Student: How does an antibody grip a surface where bulky aromatic side chains sit in among so many acidic ones? Greasy contacts alone would leave the acids without partners, while charge alone would waste the aromatics. The target is a JAB domain-containing protein from Actinomycetota, possibly one domain of a longer chain.

Target sequence: MVVIPAEVRAQLVAHSEREAPNEACGLVLFREDRAQRYEPGRNAASSPYRFELEFDDPEIWFAEDDGYELAVFHSHVSAPARPSRTDVENIGLWEGKPYLVYSIHRDDLAAFRIEDGRIEELPVTR

Starting antibody, VH and VL: VH: QVQLQESGPGLVAPSQSLSITCTVSGFSLTSFAVNWVRQPPGKGLEWLGMILTRGTTRYNSALKSRLSISKDNSKSQVFLKMNSLHTDDTARYYCARANQPIISYWGQGTTVTVSS VL: DIVLTQSPASLSASVGETVTITCRASGNINNRLAWYQQKQGKSPQLLVYYASFLLDGVPSRFSGSGSGTQYSLKINSLQPDDFGSYYCQHFSYSSSTFGGGTKLEIK

The predicted pose of the binder on its target:
Amino acid sequence: MVVIPAEVRAQLVAHSEREAPNEACGLVLFREDRAQRYEPGRNAASSPYRFELEFDDPEIWFAEDDGYELAVFHSHVSAPARPSRTDVENIGLWEGKPYLVYSIHRDDLAAFRIEDGRIEELPVTR
Amino acid sequence: QVQLQESGPGLVAPSQSLSITCTVSGFSLTSFAVNWVRQPPGKGLEWLGMILTRGTTRYNSALKSRLSISKDNSKSQVFLKMNSLHTDDTARYYCARANQPIISYWGQGTTVTVSS
Amino acid sequence: DIVLTQSPASLSASVGETVTITCRASGNINNRLAWYQQKQGKSPQLLVYYASFLLDGVPSRFSGSGSGTQYSLKINSLQPDDFGSYYCQHFSYSSSTFGGGTKLEIK
């Protein structure tokens, strides 16, 4: 289970809408099970179908030294709030970590854990 | 404080297997990946592989057939095993934690000599 | 598989000089490159990540640059503590590779 406060959800939504029709991406910083902050990234792929997460200041990757757990976020314009086959195949070092997807068209935010090609949905609460 | 410490056999005969233990503290193996890197005497760094938070492993393709990485989260230990040793496997072996995906914390390393 | 070619393999310089070490990738790595310093008998230490960002505590006389397949580490006003070996590294979600290293000796 993950807790996404309304103000963090609003940031994810706003970023997704701003970047449409391209996928937005970024990092959600968790302490324990609760989202504390959203750090919007740049989608280096510049694509409506996939993302390559980059930051102008990648110091965010070291936020784990301050006690945060990092979770990747990306958006879909019309597809369901669920990882695509491509997302699963390219999971990389995000394997086993919380993975968030927001669908603009459906106004739906979902969280997952992905390992060995298997997707587990995590309940999202406010 | 993040720390990693390698413990290995020191001297191993050719054709035998190498086992090295990395004991970590200051972080959880369920939250961070651990990498293995080696350095032969007087030579450069060679990435061997890594184990991800949920136990998935990735290996250097040239060495994959001889390598096995595993861990015990409850003991805060990561294990490297290498089979069919050659004298060319003489090196200092490091374990290192990544701040996704960047390696930023290294152990001291442990020297393994492969010799008759 | 990405191959990293570092040059030079070794160099000597005096305190106060500026030196540049290069790292060339066999294909585009999109700034997914780090630089490490390794002093004699010590573990490597991260200096630069994502091609150009200094780790906190690294002196500002170090700088990284480059894009695509060509990357550089520059050290301005070389100090005695800067001698040692330097490695570039390409990192990805599935693998990692190191360059061959550059040994920097202080005259």
């Amino acid at each position: 289970m993950v807790v996404i406060p309304a103000e963090v959800r609003a940031q994810l939504v706003a970023h997704s809408e701003r970047e449409a029709p391209n996928e937005a991406c970024g990092l959600v910083l968790f302490r324990e099970d609760r989202a504390q902050r959203y750090e919007p990234g740049r989608n280096a792929a510049s694509s409506p179908y996939r993302f390559e997460l980059e930051f102008d200041d990648p110091e965010i990757w070291f936020a784990e030294d301050d006690g945060y757990e990092l979770a990747v976020f990306h958006s879909h314009v019309s597809a369901p709030a669920r990882p695509s086959r491509t997302d699963v195949e390219n999971i990389g070092l995000w394997e086993g970590k919380p993975y968030l997807v927001y669908s603009i068209h459906r106004d739906d935010l979902a969280a997952f854990r992905i390992e060995d090609g298997r997707i587990e949905e995590l309940p999202v609460t406010r | 404080q993040v720390q990693l410490q390698e413990s290995g056999p020191g001297l191993v005969a050719p054709s035998q297997s190498l086992s090295i233990t990395c004991t970590v503290s200051g972080f959880s193996l369920t939250s961070f990946a651990v990498n293995w890197v080696r350095q032969p005497p007087g030579k450069g760094l060679e990435w061997l592989g890594m184990i991800l938070t949920r136990g998935t492993t990735r290996y250097n393709s040239a060495l994959k057939s001889r390598l096995s990485i595993s861990k015990d989260n409850s003991k805060s230990q990561v294990f490297l095993k290498m089979n069919s040793l050659h004298t060319d496997d003489t090196a200092r072996y490091y374990c290192a934690r990544a701040n996704q995906p960047i390696i930023s914390y290294w152990g001291q390393g442990t020297t393994v000599t492969v010799s008759s | 598989d990405i191959v990293l070619t570092q040059s030079p393999a070794s160099l000597s310089a005096s305190v106060g000089e500026t030196v540049t070490i290069t790292c060339r990738a066999s294909g585009n790595i999109n700034n997914r490159l780090a630089w490490y310093q390794q002093k004699q008998g010590k573990s490597p230490q991260l200096l630069v990540y994502y091609a150009s960002f200094l780790l906190d505590g690294v002196p500002s006389r170090f700088s990284g640059s480059g894009s695509g397949t060509q990357y550089s580490l520059k050290i301005n006003s070389l100090q005695p503590d800067d001698f040692g070996s330097y490695y570039c590294q390409h990192f990805s979600y599935s693998s990692s590779t190191f360059g061959g290293g550059t040994k920097l000796e202080i005259k």

Tutor: That is the puzzle. Keep in mind that the structures and binding outcomes we discuss are all computed, and none has been measured. Residues are numbered sequentially along each chain.

Student: The first round combines VH R54Y in CDR-H2, VL L55I in CDR-L2 and VL Y93G in CDR-L3. Should I expect these to leave binding to the target intact, or change it?

Tutor: Change it, for the better, by the predictions. The starting design has no reliable modelled placement, so we can't say what the old side chains touched. In the new model, VH Tyr54 lies against the target's Glu95 and Glu115 and hydrogen-bonds to Glu115. VL Ile55 packs against target Phe62, while VL Gly93 only grazes target Leu93. A tyrosine hydroxyl suits an acidic neighbour, which may help, but the three substitutions can't be separated. All three enter the current lead.

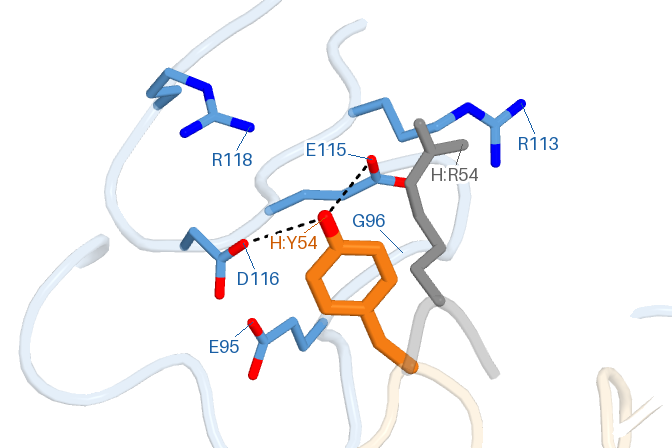
VH R54Y, old side chain in gray and new one in orange, near the target's Glu95 and Glu115 in blue. Dashes in these pictures mark polar contacts in a single prediction; only those that persist from model to model count as bonds in the text.

Student: Next come VH Y54A, VH P101A in CDR-H3 and VL I55L. Does this set weaken binding?

Tutor: No, it is predicted to strengthen it. Oddly, the contacts get thinner. VH Ala54 still rests on target Glu95 and Glu115 but gives up the hydrogen bond. VH Pro101 packed on target Trp61 and Leu93, whereas Ala101 just brushes Leu93. VL Leu55 stays on target Phe62, as Ile55 did. A hydrogen bond from the VH Ser31 backbone to target Lys97 also goes. These contacts don't explain the gain. The three substitutions are carried forward.

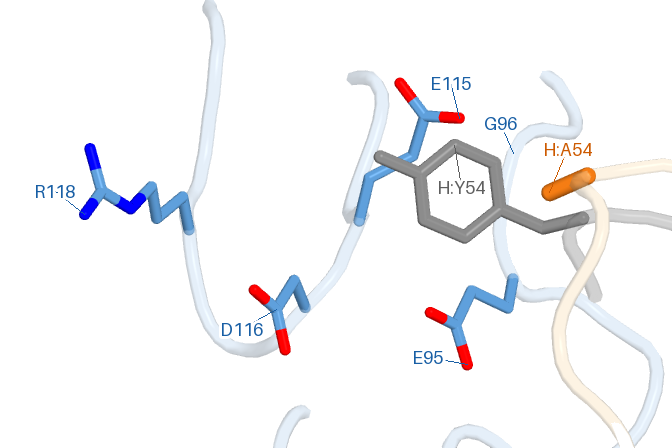
VH Y54A beside the target's Glu95 and Glu115.

Student: Now VH L52F and T53L, both in CDR-H2, with VL F53V in CDR-L2. Does this compromise recognition of the target?

Tutor: Yes, recognition is predicted to be badly compromised, and the variant has no dependable modelled placement. In the current lead, VH Leu52 lightly touches target Gly92 and Leu93, VH Thr53 skims Glu95 and Lys97, and VL Phe53 packs on Asp57 and Pro58. Valine is smaller than phenylalanine and probably covers Pro58 less well, though any of the three could be to blame. The lead stays as it was.

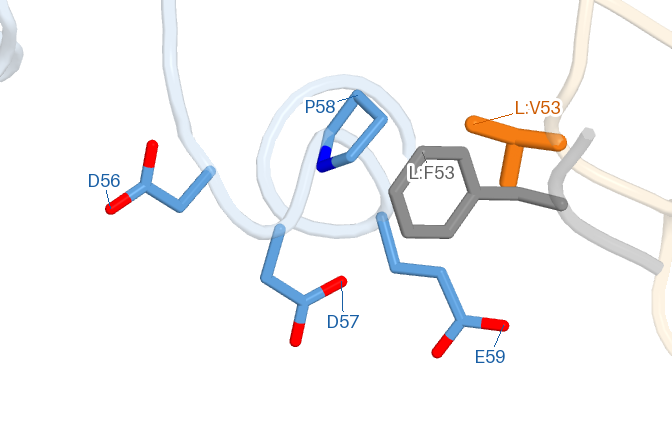
VL F53V near the target's Asp57 and Pro58.

Student: The following round has VH L52I, VH T56S in CDR-H2 and VH N99I in CDR-H3. How should binding compare with the current lead?

Tutor: Likely much impaired, with the modelled placement lost again. In the lead, VH Leu52 sits lightly by target Leu93, VH Thr56 hydrogen-bonds to Glu95, and VH Asn99 both packs on Phe62 and hydrogen-bonds to Asp65. Isoleucine's side chain can't hydrogen-bond, so Asp65 probably loses a polar partner. Serine keeps a hydroxyl, so the trouble can't simply be put down to lost polarity at 56. The lead is unchanged.

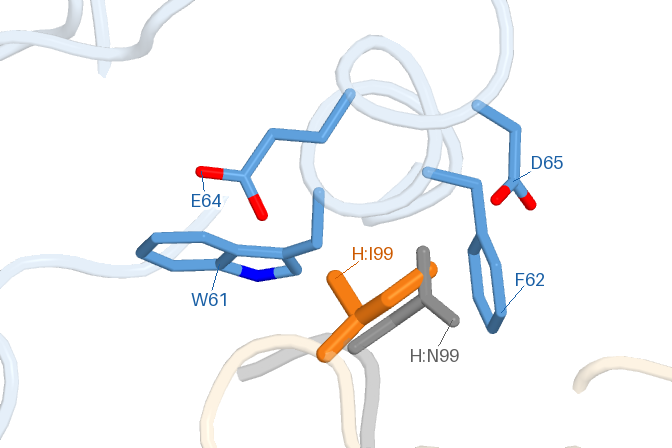
VH N99I near the target's Phe62 and Asp65.

Student: Then VH S31Y in CDR-H1, VH T56N, and VL Y49R in the framework. Is that an upgrade over the current lead?

Tutor: No, it's a steep downgrade in the predictions, and no trustworthy placement remains. VH Ser31 lightly touches target Glu64 and Lys97, VH Thr56 hydrogen-bonds to Glu95, and VL Tyr49 packs on Pro58, Glu59 and Phe62. Arginine could suit Glu59 by charge, but it lacks the aromatic ring that tyrosine offers Phe62, a possible reason for the loss. The round doesn't isolate it, and the lead stands.

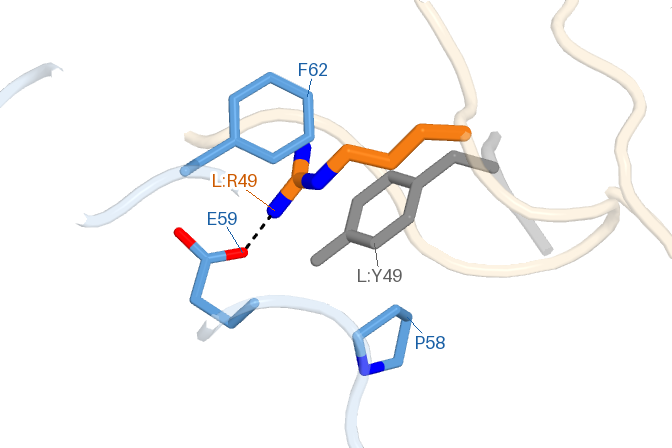
VL Y49R beside the target's Pro58, Glu59 and Phe62.

Student: What about VH T56Y with VL Y49M and VL F53K? Should I expect binding to stay intact, or change?

Tutor: Change, for the worse, and by a wide predicted margin. On the heavy chain, Tyr56 replaces threonine's hydrogen bond to target Glu95 with packing on Glu95 and Asp116, plus a hydrogen bond to the Asp116 backbone. On the light chain, Met49 drops target Glu59, Lys53 drops Asp57, and the unchanged Leu55 loses Phe62. The likeliest reading is that new heavy-chain contacts don't make up for the light chain's lost ones. The lead is kept.

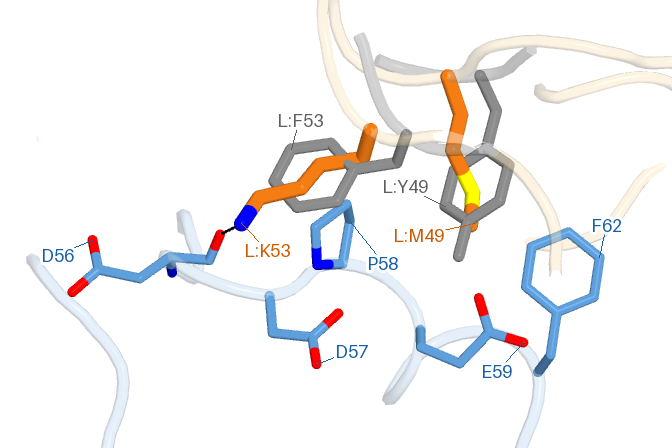
VL Y49M and F53K near the target's Asp57, Pro58, Glu59 and Phe62.

Student: This round brings VH A33H in CDR-H1, VH T53V in CDR-H2 and VH Q100H in CDR-H3. Does it weaken binding?

Tutor: No, it is predicted to strengthen it by a large margin. VH Ala33 had no steady target contact, while His33 packs on target Leu93 and hydrogen-bonds to its backbone. VH Val53 now packs on Gly96 and Lys97, which Thr53 hardly engaged. VH His100 keeps Gln100's packing on Trp61 and Trp94 and adds Leu93. Elsewhere, the VH Ser31 backbone bonds to Lys97, VH Asn99 to the Trp61 backbone and VH Tyr105 to Asp65, while VL Tyr50 loses its hydrogen bond to Trp61. Histidine is both aromatic and polar, which plausibly suits this mixed surface. The share of each substitution is unknown, and all three join the lead.

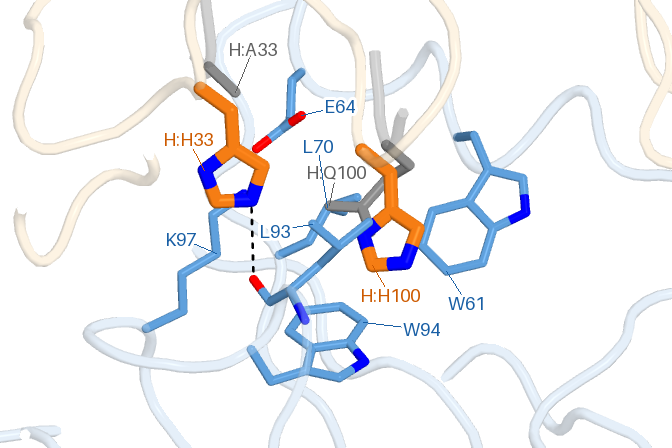
VH A33H and Q100H near the target's Trp61, Leu93 and Trp94.

Student: Next, VH Y105W in CDR-H3, VL Y49W, and VL Y50L in CDR-L2. Does this compromise recognition?

Tutor: Yes, severely, according to the predictions. VH Trp105 keeps both the packing and the hydrogen bond to target Asp65. VL Trp49 contacts Trp61 and Phe62 but leaves Pro58 and Glu59, and VL Leu50 gives up Pro58 and only skims Trp61. The whole modelled pose shifts, moving VH His33 and Leu52 off Leu93 and towards Glu95. Leucine lacks tyrosine's aromatic ring, perhaps one cause among several. The lead remains.

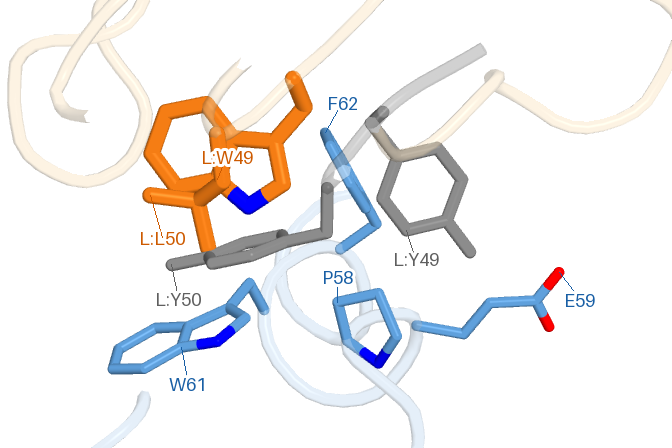
VL Y49W and Y50L around the target's Pro58, Glu59, Trp61 and Phe62.

Student: Now VH N99R, VL R32F in CDR-L1 and VL Y50L. Where does binding stand against the current lead?

Tutor: Likely far weaker, with no reliable placement in the model. In the lead, VH Asn99 hydrogen-bonds to target Asp65 and the Trp61 backbone and packs on Phe62. VL Arg32 forms a salt bridge with Glu54, and VL Tyr50 packs on Pro58 and Trp61. Uncharged phenylalanine can't keep that salt bridge, a probable part of the loss. Nothing is carried forward.

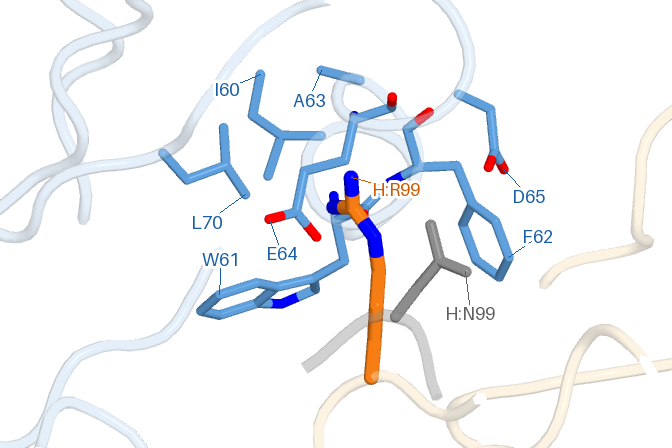
VH N99R, laid onto the earlier design's pose, near the target's Trp61, Phe62 and Asp65.

Student: Then VH V53N, VH H100F and VL Y49L. Is this an upgrade?

Tutor: No, it's a predicted downgrade, though not among the most drastic. VH Phe100 actually touches more of the target, adding Glu64, Leu70 and Lys97 to Trp61, Leu93 and Trp94. Against that, VH Asn53 leaves Gly96, VL Leu49 leaves Glu59, VL Leu46 loses Phe62, and VL Tyr50 loses Trp61. With gains and losses mixed, the contacts don't settle the cause. The lead holds.

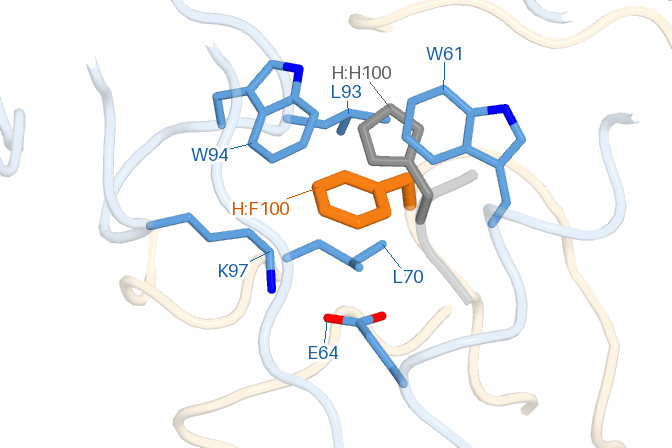
VH H100F near the target's Trp61, Leu93 and Trp94.

Student: How about VH H33A, VH A54E and VH R58K, the last two in CDR-H2? Will binding stay intact, or change?

Tutor: Change, for the worse, with a large predicted loss and no dependable placement. His33 packs on target Leu93 and bonds to its backbone, Ala54 rests on Glu95 and Glu115, and Arg58 has no steady contact. A glutamate at 54 would put negative charge beside two target acids, a likely source of repulsion. Losing His33 may matter too, and the round can't divide the blame. The lead is unchanged.

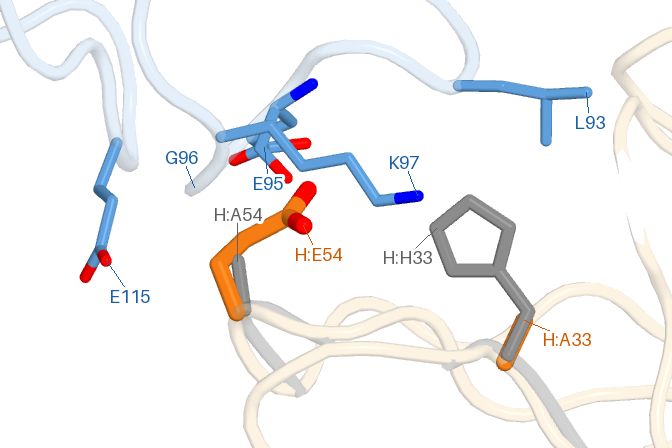
VH H33A and A54E, laid onto the earlier design's pose, near the target's Leu93, Glu95 and Glu115.

Student: Next are VH T56L, with VH I102S and Y105W in CDR-H3. Does this weaken binding?

Tutor: Yes, plainly, in the predictions. VH Leu56 swaps the hydrogen bond to target Glu95 for packing on Glu95 and Asp116. VH Ser102 barely meets Phe62, where Ile102 packed, and VH Trp105 keeps its bond to Asp65 but not its packing. VH Asn99 also slips off Phe62, and the Ser31 backbone loses Lys97. Small, polar serine is probably a poorer match for Phe62 than isoleucine, but the effects are entangled. The lead stays.

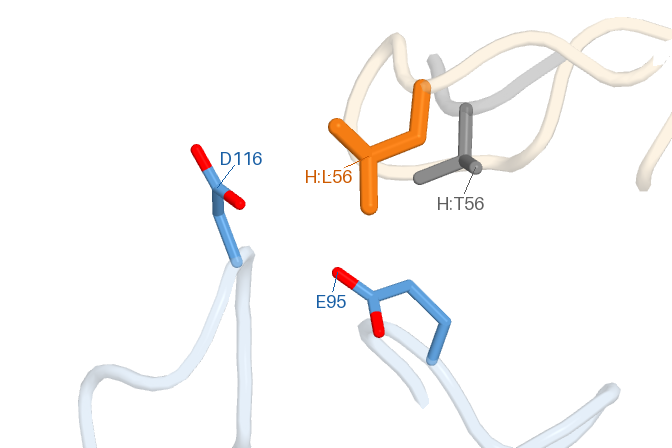
VH T56L beside the target's Glu95 and Asp116.

Student: And VH L52V, VH T56D and VH R97N in CDR-H3? Is recognition compromised?

Tutor: Yes, heavily, by the predictions, and the model no longer places the antibody reliably. In the lead, Leu52 packs on target Leu93, Thr56 hydrogen-bonds to Glu95, and Arg97 forms a salt bridge with Asp65. Charge offers a likely reason: asparagine can't replace that salt bridge, and aspartate would sit near acidic Glu95. No single substitution is isolated, and none is kept.

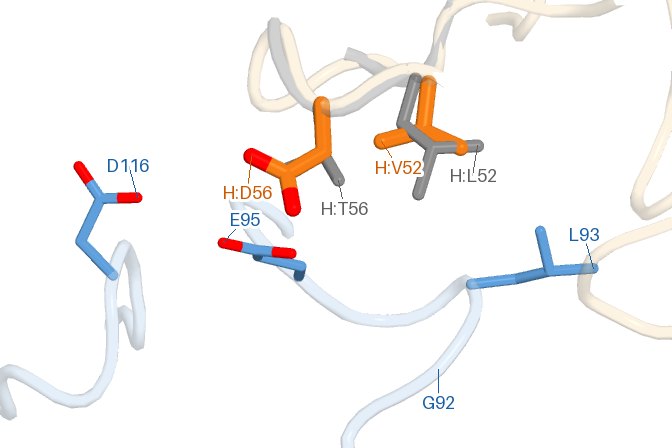
VH L52V and T56D, laid onto the earlier design's pose, near the target's Leu93 and Glu95.

Student: This one has VH S104F in CDR-H3, VL Y49W and VL D56A in CDR-L2. How does it compare with the lead?

Tutor: Likely far worse. VL Trp49 keeps target Pro58, Glu59 and Phe62 and adds Trp61. VL Ala56 removes a negative charge near Glu59, and VH Arg58 gains a salt bridge with Glu95. Yet VH Phe104 has no steady contact, VH Asn99 loses Phe62 and the Trp61 backbone, and VH Ile102 loses Phe62. Bulky phenylalanine may disturb CDR-H3, but that is only a guess. The lead is kept.

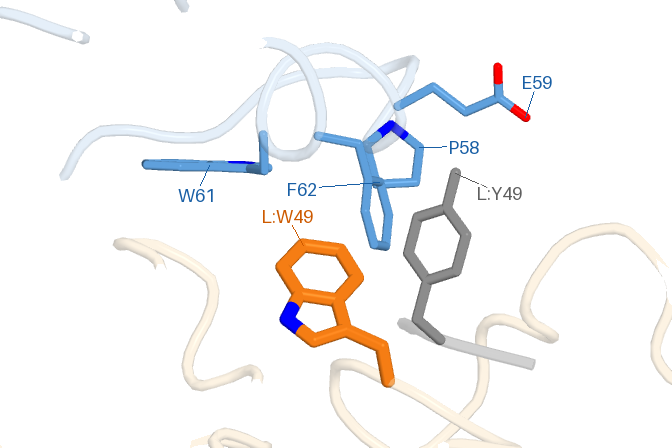
VL Y49W near the target's Pro58, Glu59, Trp61 and Phe62.

Student: So which design finishes on top?

Tutor: The one from the round with VH A33H, T53V and Q100H. It also carries VH R54A, VH P101A and VL Y93G relative to the start, with VL Leu55 back to its original identity. It is predicted to bind far better than the starting antibody, with a confident modelled interface.

Final antibody, VH and VL: VH: QVQLQESGPGLVAPSQSLSITCTVSGFSLTSFHVNWVRQPPGKGLEWLGMILVAGTTRYNSALKSRLSISKDNSKSQVFLKMNSLHTDDTARYYCARANHAIISYWGQGTTVTVSS VL: DIVLTQSPASLSASVGETVTITCRASGNINNRLAWYQQKQGKSPQLLVYYASFLLDGVPSRFSGSGSGTQYSLKINSLQPDDFGSYYCQHFSGSSSTFGGGTKLEIK

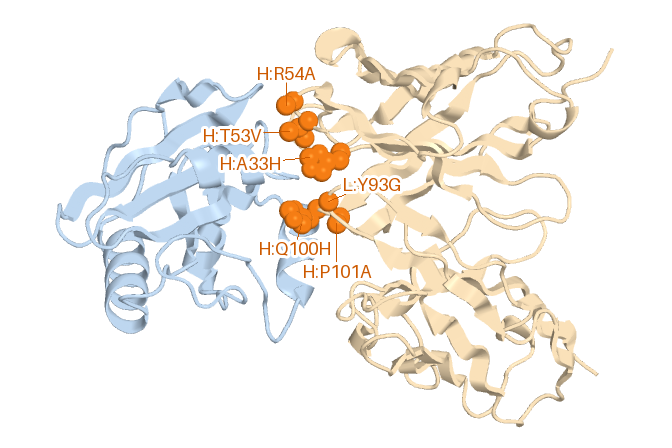
The whole final complex, with the target in pale blue, the antibody in pale orange and the side chains that differ from the start as orange spheres.

Student: What does this target want from a binder, then?

Tutor: The predictions favor aromatic and greasy side chains over the exposed hydrophobic residues, with polar or positive ones placed to meet the acids. On the heavy chain, that means His33 and Leu52 at target Leu93, His100 across Trp61, Leu93 and Trp94, and Ile102 on Phe62. Val53 covers Gly96 and Lys97. Thr56 answers Glu95, while Arg97, Asn99 and Tyr105 gather around Asp65. On the light chain, Arg32 pairs with Glu54, Tyr49, Tyr50 and Phe53 cover the stretch around Pro58, and position 55 accepts leucine or isoleucine against Phe62.

Student: And what should I avoid?

Tutor: Be wary of adding negative charge near Glu95 and Glu115, where small Ala54 is favored, or of removing the positive charges that meet Glu54 and Asp65. Every substitution tried at VH 52, 56, 99 and 105, and at VL 49, 50 and 53, came in a round with a worse prediction, even when chemistry or contacts were partly kept. But each round changed three positions at once, so treat these as leanings, not proof about any one residue. More contacts didn't guarantee a better prediction, either.